# Designing a helical minibinder against a MarR family regulator

The target was a winged helix-turn-helix transcriptional regulator of the MarR family, from Bacillaceae, and the sequence used may be one domain of the protein. The binding site was a largely helical surface of aromatic and methionine side chains, mixed with charged and polar ones.

Target sequence: MSQDADMNVYEQLLISLKKVHRSSVDVMKQNAQELSPGQLFLLFMIYEHGKMKMTDIAHYFGITPGAATGIADKLEKQALIERGRDANDRRMVVISLSDKGLAYVLNQKKAHVKVFESIFGQFSEEELAATVHSLNKIYHALDQYQAEHSSD

Starting binder, a three-helix design of 65 residues: MKTFDELIAEYVQLAKDSGDPEIYEDALETLAFLIMIYQQFDEKNRKLATALARLFIDEFIEENQ

Every structure and change in binding described here came from computer prediction, with nothing measured at the bench. Each step applied one or more swaps to the baseline, meaning the best design up to that point, and was judged against it.

## The central hydrophobic surface

The first step was M36F, in binder helix 2, where Met36 lay against the target's Phe44, Lys109 and His112. The variant was predicted to bind worse. It could not be placed reliably on the target, leaving the cause unclear, and Met36 stayed.

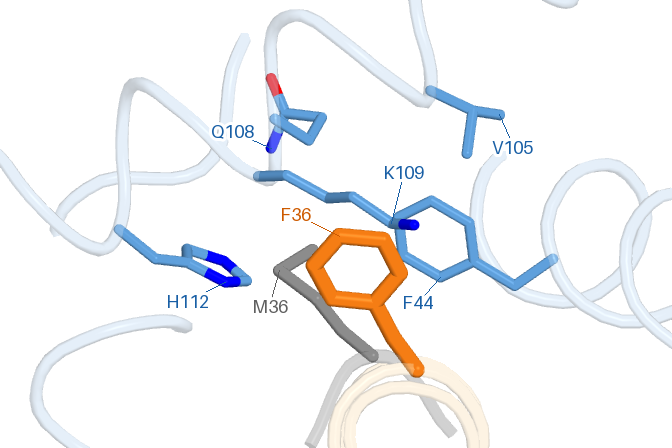
The M36F swap beside target Phe44, Val105, Gln108, Lys109 and His112, with the old side chain in gray, the new one in orange and target residues in blue. Each close-up shows one of several predicted models, with close polar atoms joined by dashes; the description keeps to bonds found in a majority of the models.

Next, L31W replaced a helix 2 leucine that rested on target Phe41. This swap was computed to be strongly unfavorable and was dropped. No dependable complex emerged, though tryptophan may simply have been too bulky for the space.

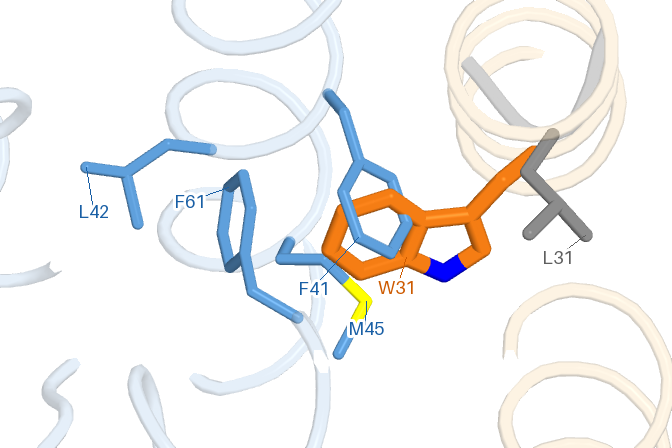
The L31W swap, overlaid on the earlier design's pose, near target Phe41, Leu42, Met45 and Phe61.

In helix 1, I8V shortened an isoleucine that touched target Phe41 and Met45. Predicted binding was worse, so Ile8 remained. The variant's position on the target was uncertain, but losing a carbon could have loosened the fit against these hydrophobic residues.

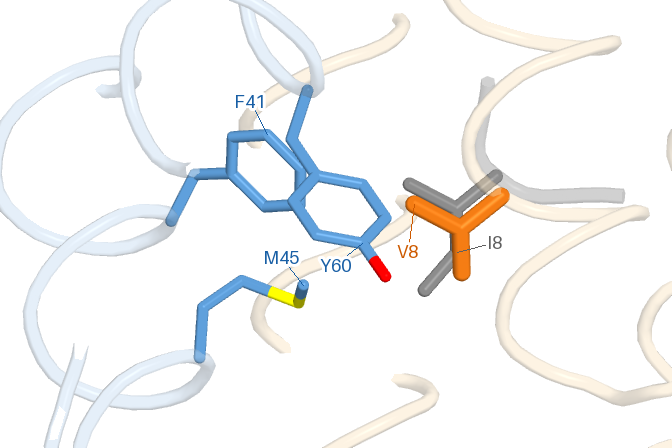
The I8V swap with target Phe41, Met45 and Tyr60.

## The patch around target Tyr60 and Phe61

The neighboring swap, A9V, enlarged a helix 1 alanine that only grazed target His59 and Tyr60. This design was predicted to bind better and became the baseline. Val9 sat against both rings, although binder Val12 lost its contact with target Phe41. The two added methyl groups probably filled space that alanine had left empty.

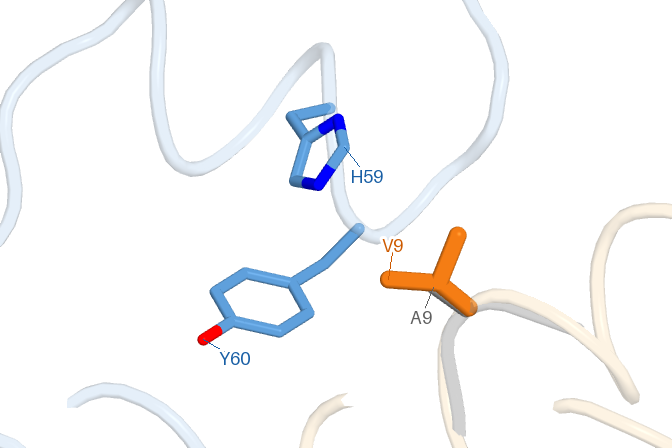
The A9V swap near target His59 and Tyr60, with the old binder overlaid on the new pose.

Y24V removed a helix 2 tyrosine that hydrogen-bonded to the backbone of target Phe61. The computed effect was very unfavorable, and the tyrosine was retained. The model offered no trustworthy placement to inspect. Valine has neither the reach nor the hydroxyl of tyrosine, and either loss could have mattered.

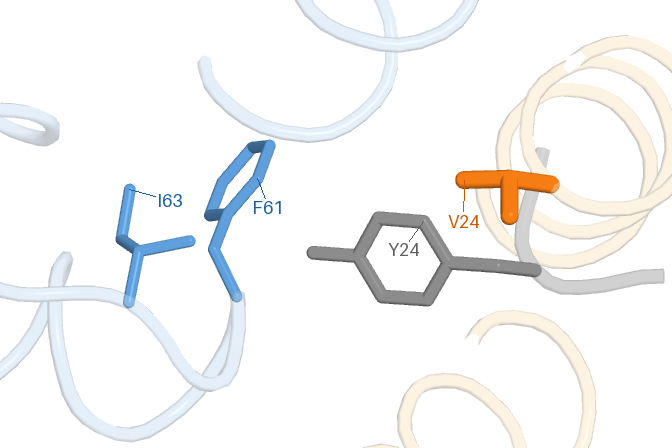
The Y24V swap with target Phe61 and Ile63.

## The helix bearing target His21 and Met28

In binder helix 3, F56H changed a phenylalanine that, in this baseline, leaned on target His21. Predicted binding was essentially unchanged, and the swap was not adopted. His56 kept the contact and added a hydrogen bond to the same residue. That bond may only have repaid the cost of drawing a more polar ring out of water.

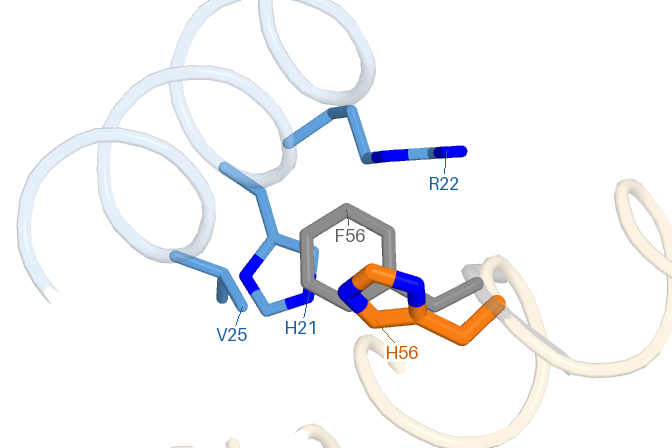
The F56H swap near target His21, Arg22 and Val25, with the old binder overlaid on the new pose.

The next step, F33Y/I35T/Q39A, altered three positions in helix 2. Binder Phe33 had touched target Met28 and Leu40, Ile35 had lain against target Phe41, Phe44 and Met45, and Gln39 had contacted and hydrogen-bonded to target Glu48. The combination was computed to be favorable, and all three swaps entered the baseline.

Tyr33 hydrogen-bonded to the backbone of target Met28 and spread across that residue, Lys29, Leu40, Phe44 and His112. Thr35 met target Phe44, Met45 and Glu48, while Ala39 fitted against target Tyr47 and Glu48. Elsewhere, binder Gln40 reached target Lys109, and binder Asp5 came near the like charge of Glu48. A ring with a hydrogen-bonding tip plausibly suited this mixed surface, but no swap was tested alone, so the gain belonged to the set.

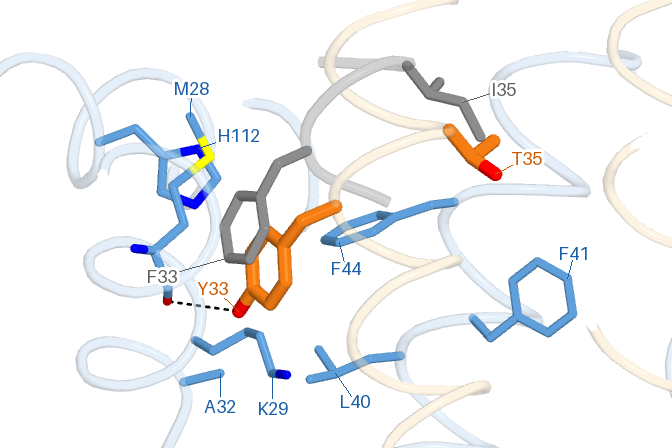
The F33Y and I35T swaps among target Met28, Lys29, Leu40, Phe41, Phe44 and His112.

## The surfaces flanking binder helix 2

M36F was then tried on the new baseline, where Met36 still touched target Phe44, Lys109 and His112. This time the variant was predicted to bind better, and it was carried forward. Phe36 kept those partners and also reached target Val105 and Gln108, while binder Gln40 gained a hydrogen bond to Lys109. The broad ring appeared to fill the pocket more completely. Since the same swap had been unfavorable at first, its benefit seemed to depend on the intervening changes, perhaps the nearby ones in helix 2.

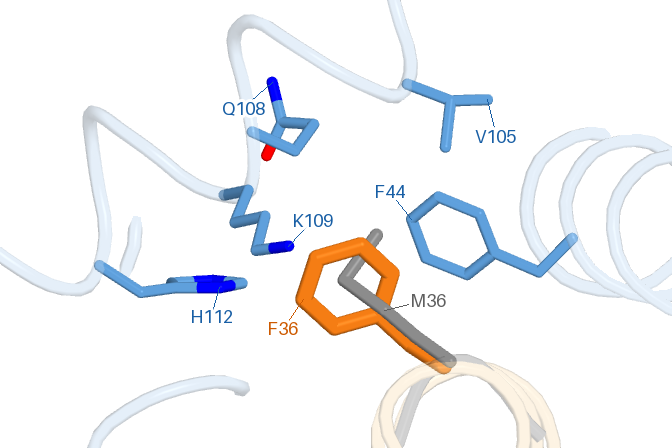
The M36F swap among target Phe44, Val105, Gln108, Lys109 and His112.

L34F enlarged a helix 2 leucine that only brushed target His21 and Val25. The swap was computed to be unfavorable and was set aside. Phe34 did make fuller contact with both residues, so the contacts did not explain the result.

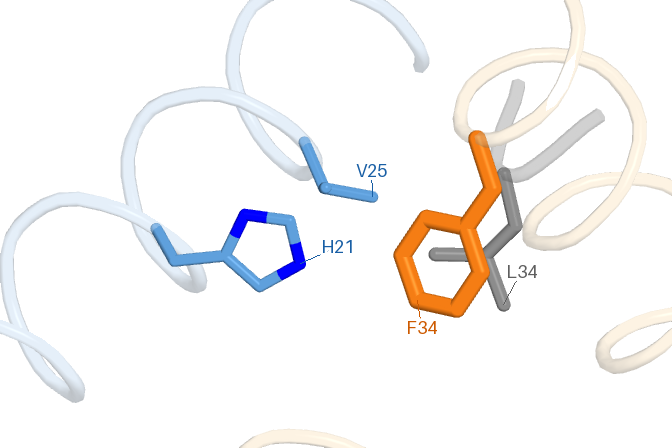
The L34F swap beside target His21 and Val25.

## The edges of the interface

In helix 1, V12S put a small polar residue in place of a valine that contacted target Phe61. The computed effect was about neutral, and Val12 stayed. Ser12 still touched Phe61 and hydrogen-bonded to the backbone of target Tyr60. However, binder Lys16 lost its contact and backbone hydrogen bond with target Gly62, and binder Thr35 parted from target Glu48. The gains and losses may have canceled.

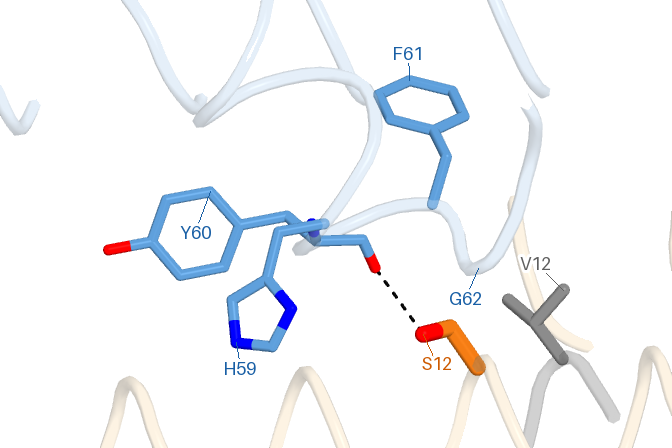
The V12S swap with target His59, Tyr60, Phe61 and Gly62.

E59L replaced a helix 3 glutamate that formed a salt bridge with target Arg22. The resulting design was predicted to bind worse and was not kept. Leu59 settled against target Lys18 instead. Binder Thr30 and Tyr33 also lost their interactions with target Lys29, and Tyr33 lost a hydrogen bond to target Gln33. A nonpolar contact was apparently a poor substitute for an acid on this basic surface.

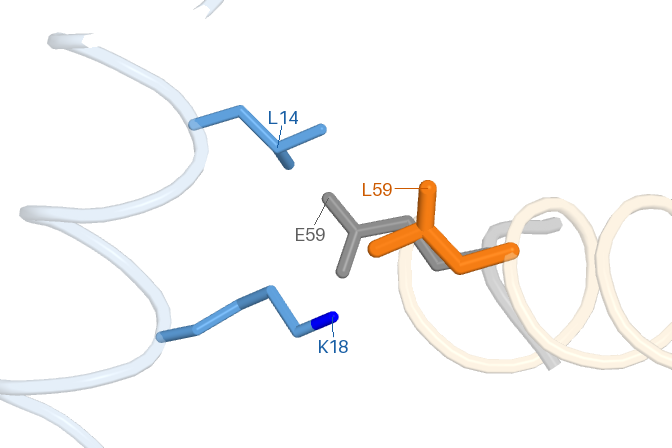
The E59L swap near target Leu14 and Lys18, with the old binder overlaid on the new pose.

I37L/E59I/E63R changed a helix 2 isoleucine that touched target Met28, along with both helix 3 glutamates that paired with target Arg22. Together the swaps were computed to be unfavorable, and the baseline stood. Leu37 only skimmed target His112, Ile59 scarcely reached target Leu14, and Arg63 lay near the positive charge of target Lys18. Other contacts shifted, with binder Asp26 trading target Lys29 for Arg22 and binder Glu29 pairing with Lys29. Poorer charge matching was a likely contributor, consistent with E59L, though the three effects could not be separated.

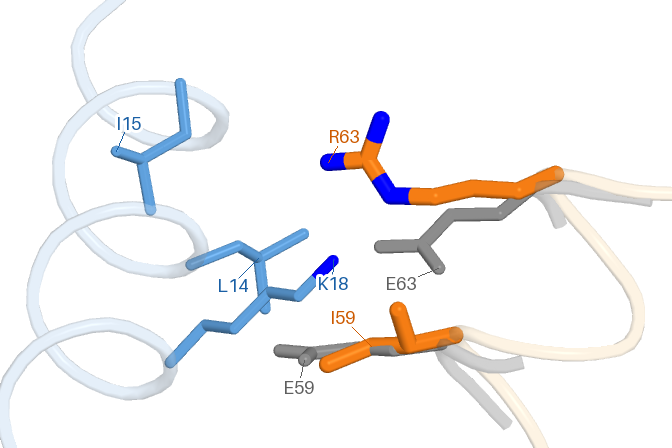
The E59I and E63R swaps near target Leu14, Ile15 and Lys18, with the old binder overlaid on the new pose.

## The face of binder helix 2

F36A cut back the ring that spanned target Phe44, Val105, Gln108, Lys109 and His112. Predicted binding was much worse, and Phe36 stayed. Ala36 reached only Phe44, which in turn lost contact with binder Ala32 and Tyr33. Binder Asp5 also lost its hydrogen bond to target His49. Emptying the pocket seemed to loosen the surrounding interface.

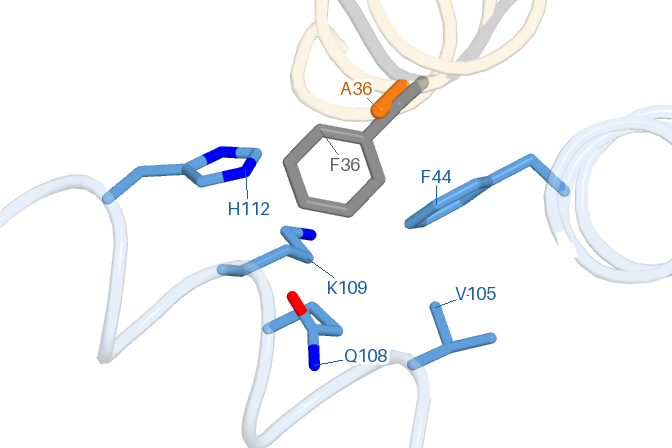
The F36A swap with target Phe44, Val105, Gln108, Lys109 and His112.

E29Y introduced a ring where binder Glu29 had rested against target Lys29 and Pro37. The swap was computed to be highly unfavorable and was discarded. Tyr29 kept both contacts and added target Leu40, but binder Thr30 lost its hydrogen bond to Lys29, and binder Tyr33 lost its interactions with target Lys29 and Gln33. The added bulk may have disturbed this polar network, and the swap also removed a negative charge beside the lysine.

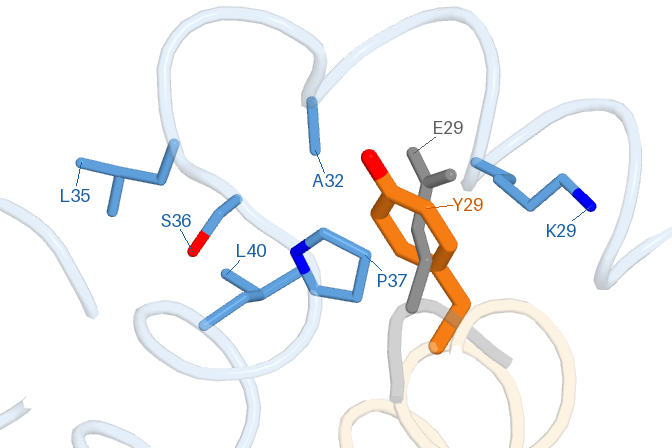
The E29Y swap near target Lys29, Ala32, Leu35, Ser36, Pro37 and Leu40.

With F36I, a branched aliphatic side chain replaced the ring in the pocket between target Phe44 and His112. This variant was predicted to bind worse, leaving the baseline unchanged. Ile36 touched target Phe44, Tyr47 and Lys109 but missed Val105, Gln108 and His112, and binder Gln40 lost its hydrogen bond to Lys109. Hydrophobicity apparently could not make up for the shorter reach.

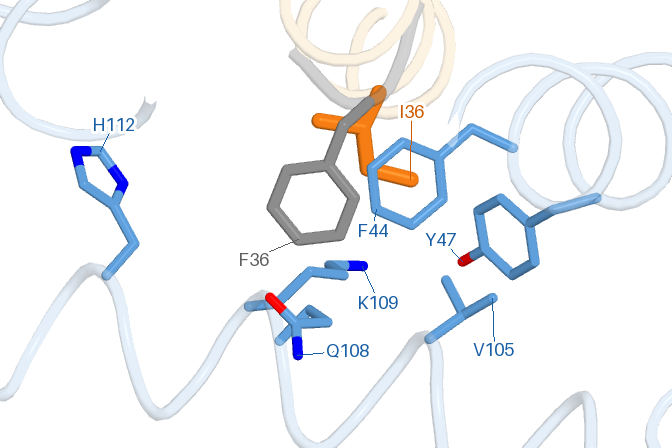
The F36I swap with target Phe44, Tyr47, Val105, Gln108, Lys109 and His112.

F36T exchanged the same ring, and its contacts across that pocket, for a small polar side chain. The design was predicted to bind far worse and was rejected. Thr36 touched only target Phe44 and His112, while binder Tyr33 gained target Val25 but lost Lys29 and Gln33. Like alanine, threonine probably left too much of the pocket unfilled.

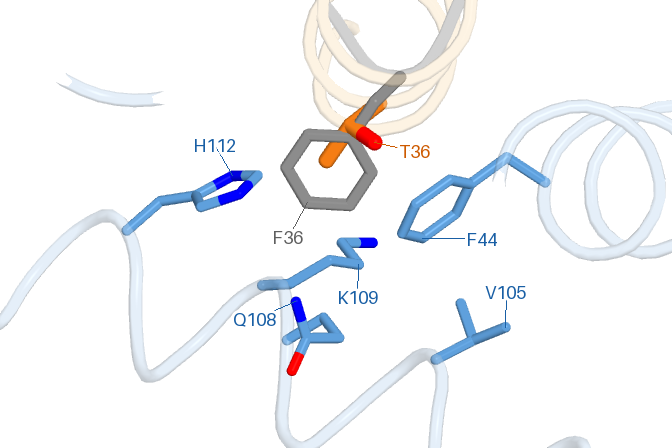
The F36T swap with target Phe44, Val105, Gln108, Lys109 and His112.

L28M/Q40Y/R46E combined two swaps in helix 2 with a charge reversal in helix 3. Binder Leu28 had nestled against target Pro37, Phe41 and Phe61, Gln40 had hydrogen-bonded to target Lys109, and Arg46 had formed a salt bridge with target Glu48. The set was computed to be strongly unfavorable, and none of it was kept.

Met28 retained the leucine's partners and added target Gly38, Tyr40 touched Lys109 without the hydrogen bond, and Glu46 had no lasting partner. Binder Lys47 gained a salt bridge to target Asp143, but binder Tyr33 lost target Gln33, Leu40 and Phe44. The broken polar pairings and the change around Tyr33 may all have contributed, and no single swap could be blamed.

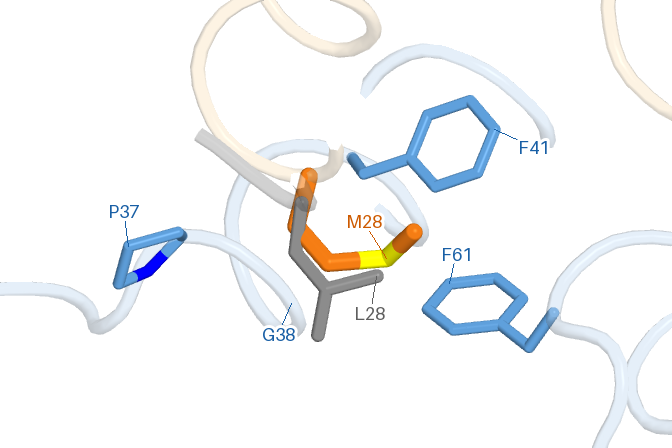
The L28M swap among target Pro37, Gly38, Phe41 and Phe61.

## What the target wants from a binder

The best design carried A9V/F33Y/I35T/M36F/Q39A. It was predicted to bind far better than the starting design, with a confidently modeled interface.

Final binder sequence: MKTFDELIVEYVQLAKDSGDPEIYEDALETLAYLTFIYAQFDEKNRKLATALARLFIDEFIEENQ

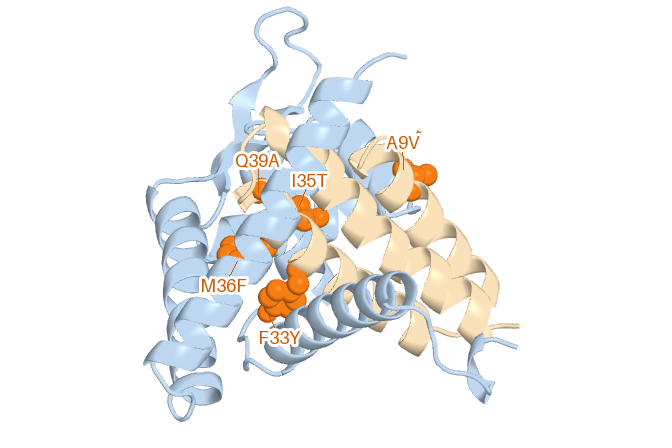
The whole final complex, with the target in pale blue, the binder in pale orange and the side chains that differ from the start as orange spheres.

The predictions favored a large aromatic residue at binder position 36, spanning the pocket from target Phe44 to Val105, Gln108, Lys109 and His112. Phenylalanine outperformed methionine there only in the later background, which included Val9 and the jointly favored Tyr33, Thr35 and Ala39. Around target Phe41, the preferred binder residues were the aliphatic Ile8 and Leu31. Nearby, the predictions favored Val9 against target His59 and Tyr60, and Tyr24 reaching the backbone of target Phe61.

Toward the edges, the modeled interface relied on complementary charge, with binder Glu59 and Glu63 facing target Arg22, Asp26 and Glu29 near target Lys29, and Arg46 facing target Glu48. Of these, only positions 29 and 59 were tested alone. Binder positions 12 and 56 each tolerated a polar replacement without predicted gain.

The predictions argued against shrinking binder positions 8, 24 or 36, placing bulky rings at 29, 31 or 34, and giving up the salt bridges. Extra contact did not guarantee better predicted binding, particularly when it cost neighboring residues their own interactions.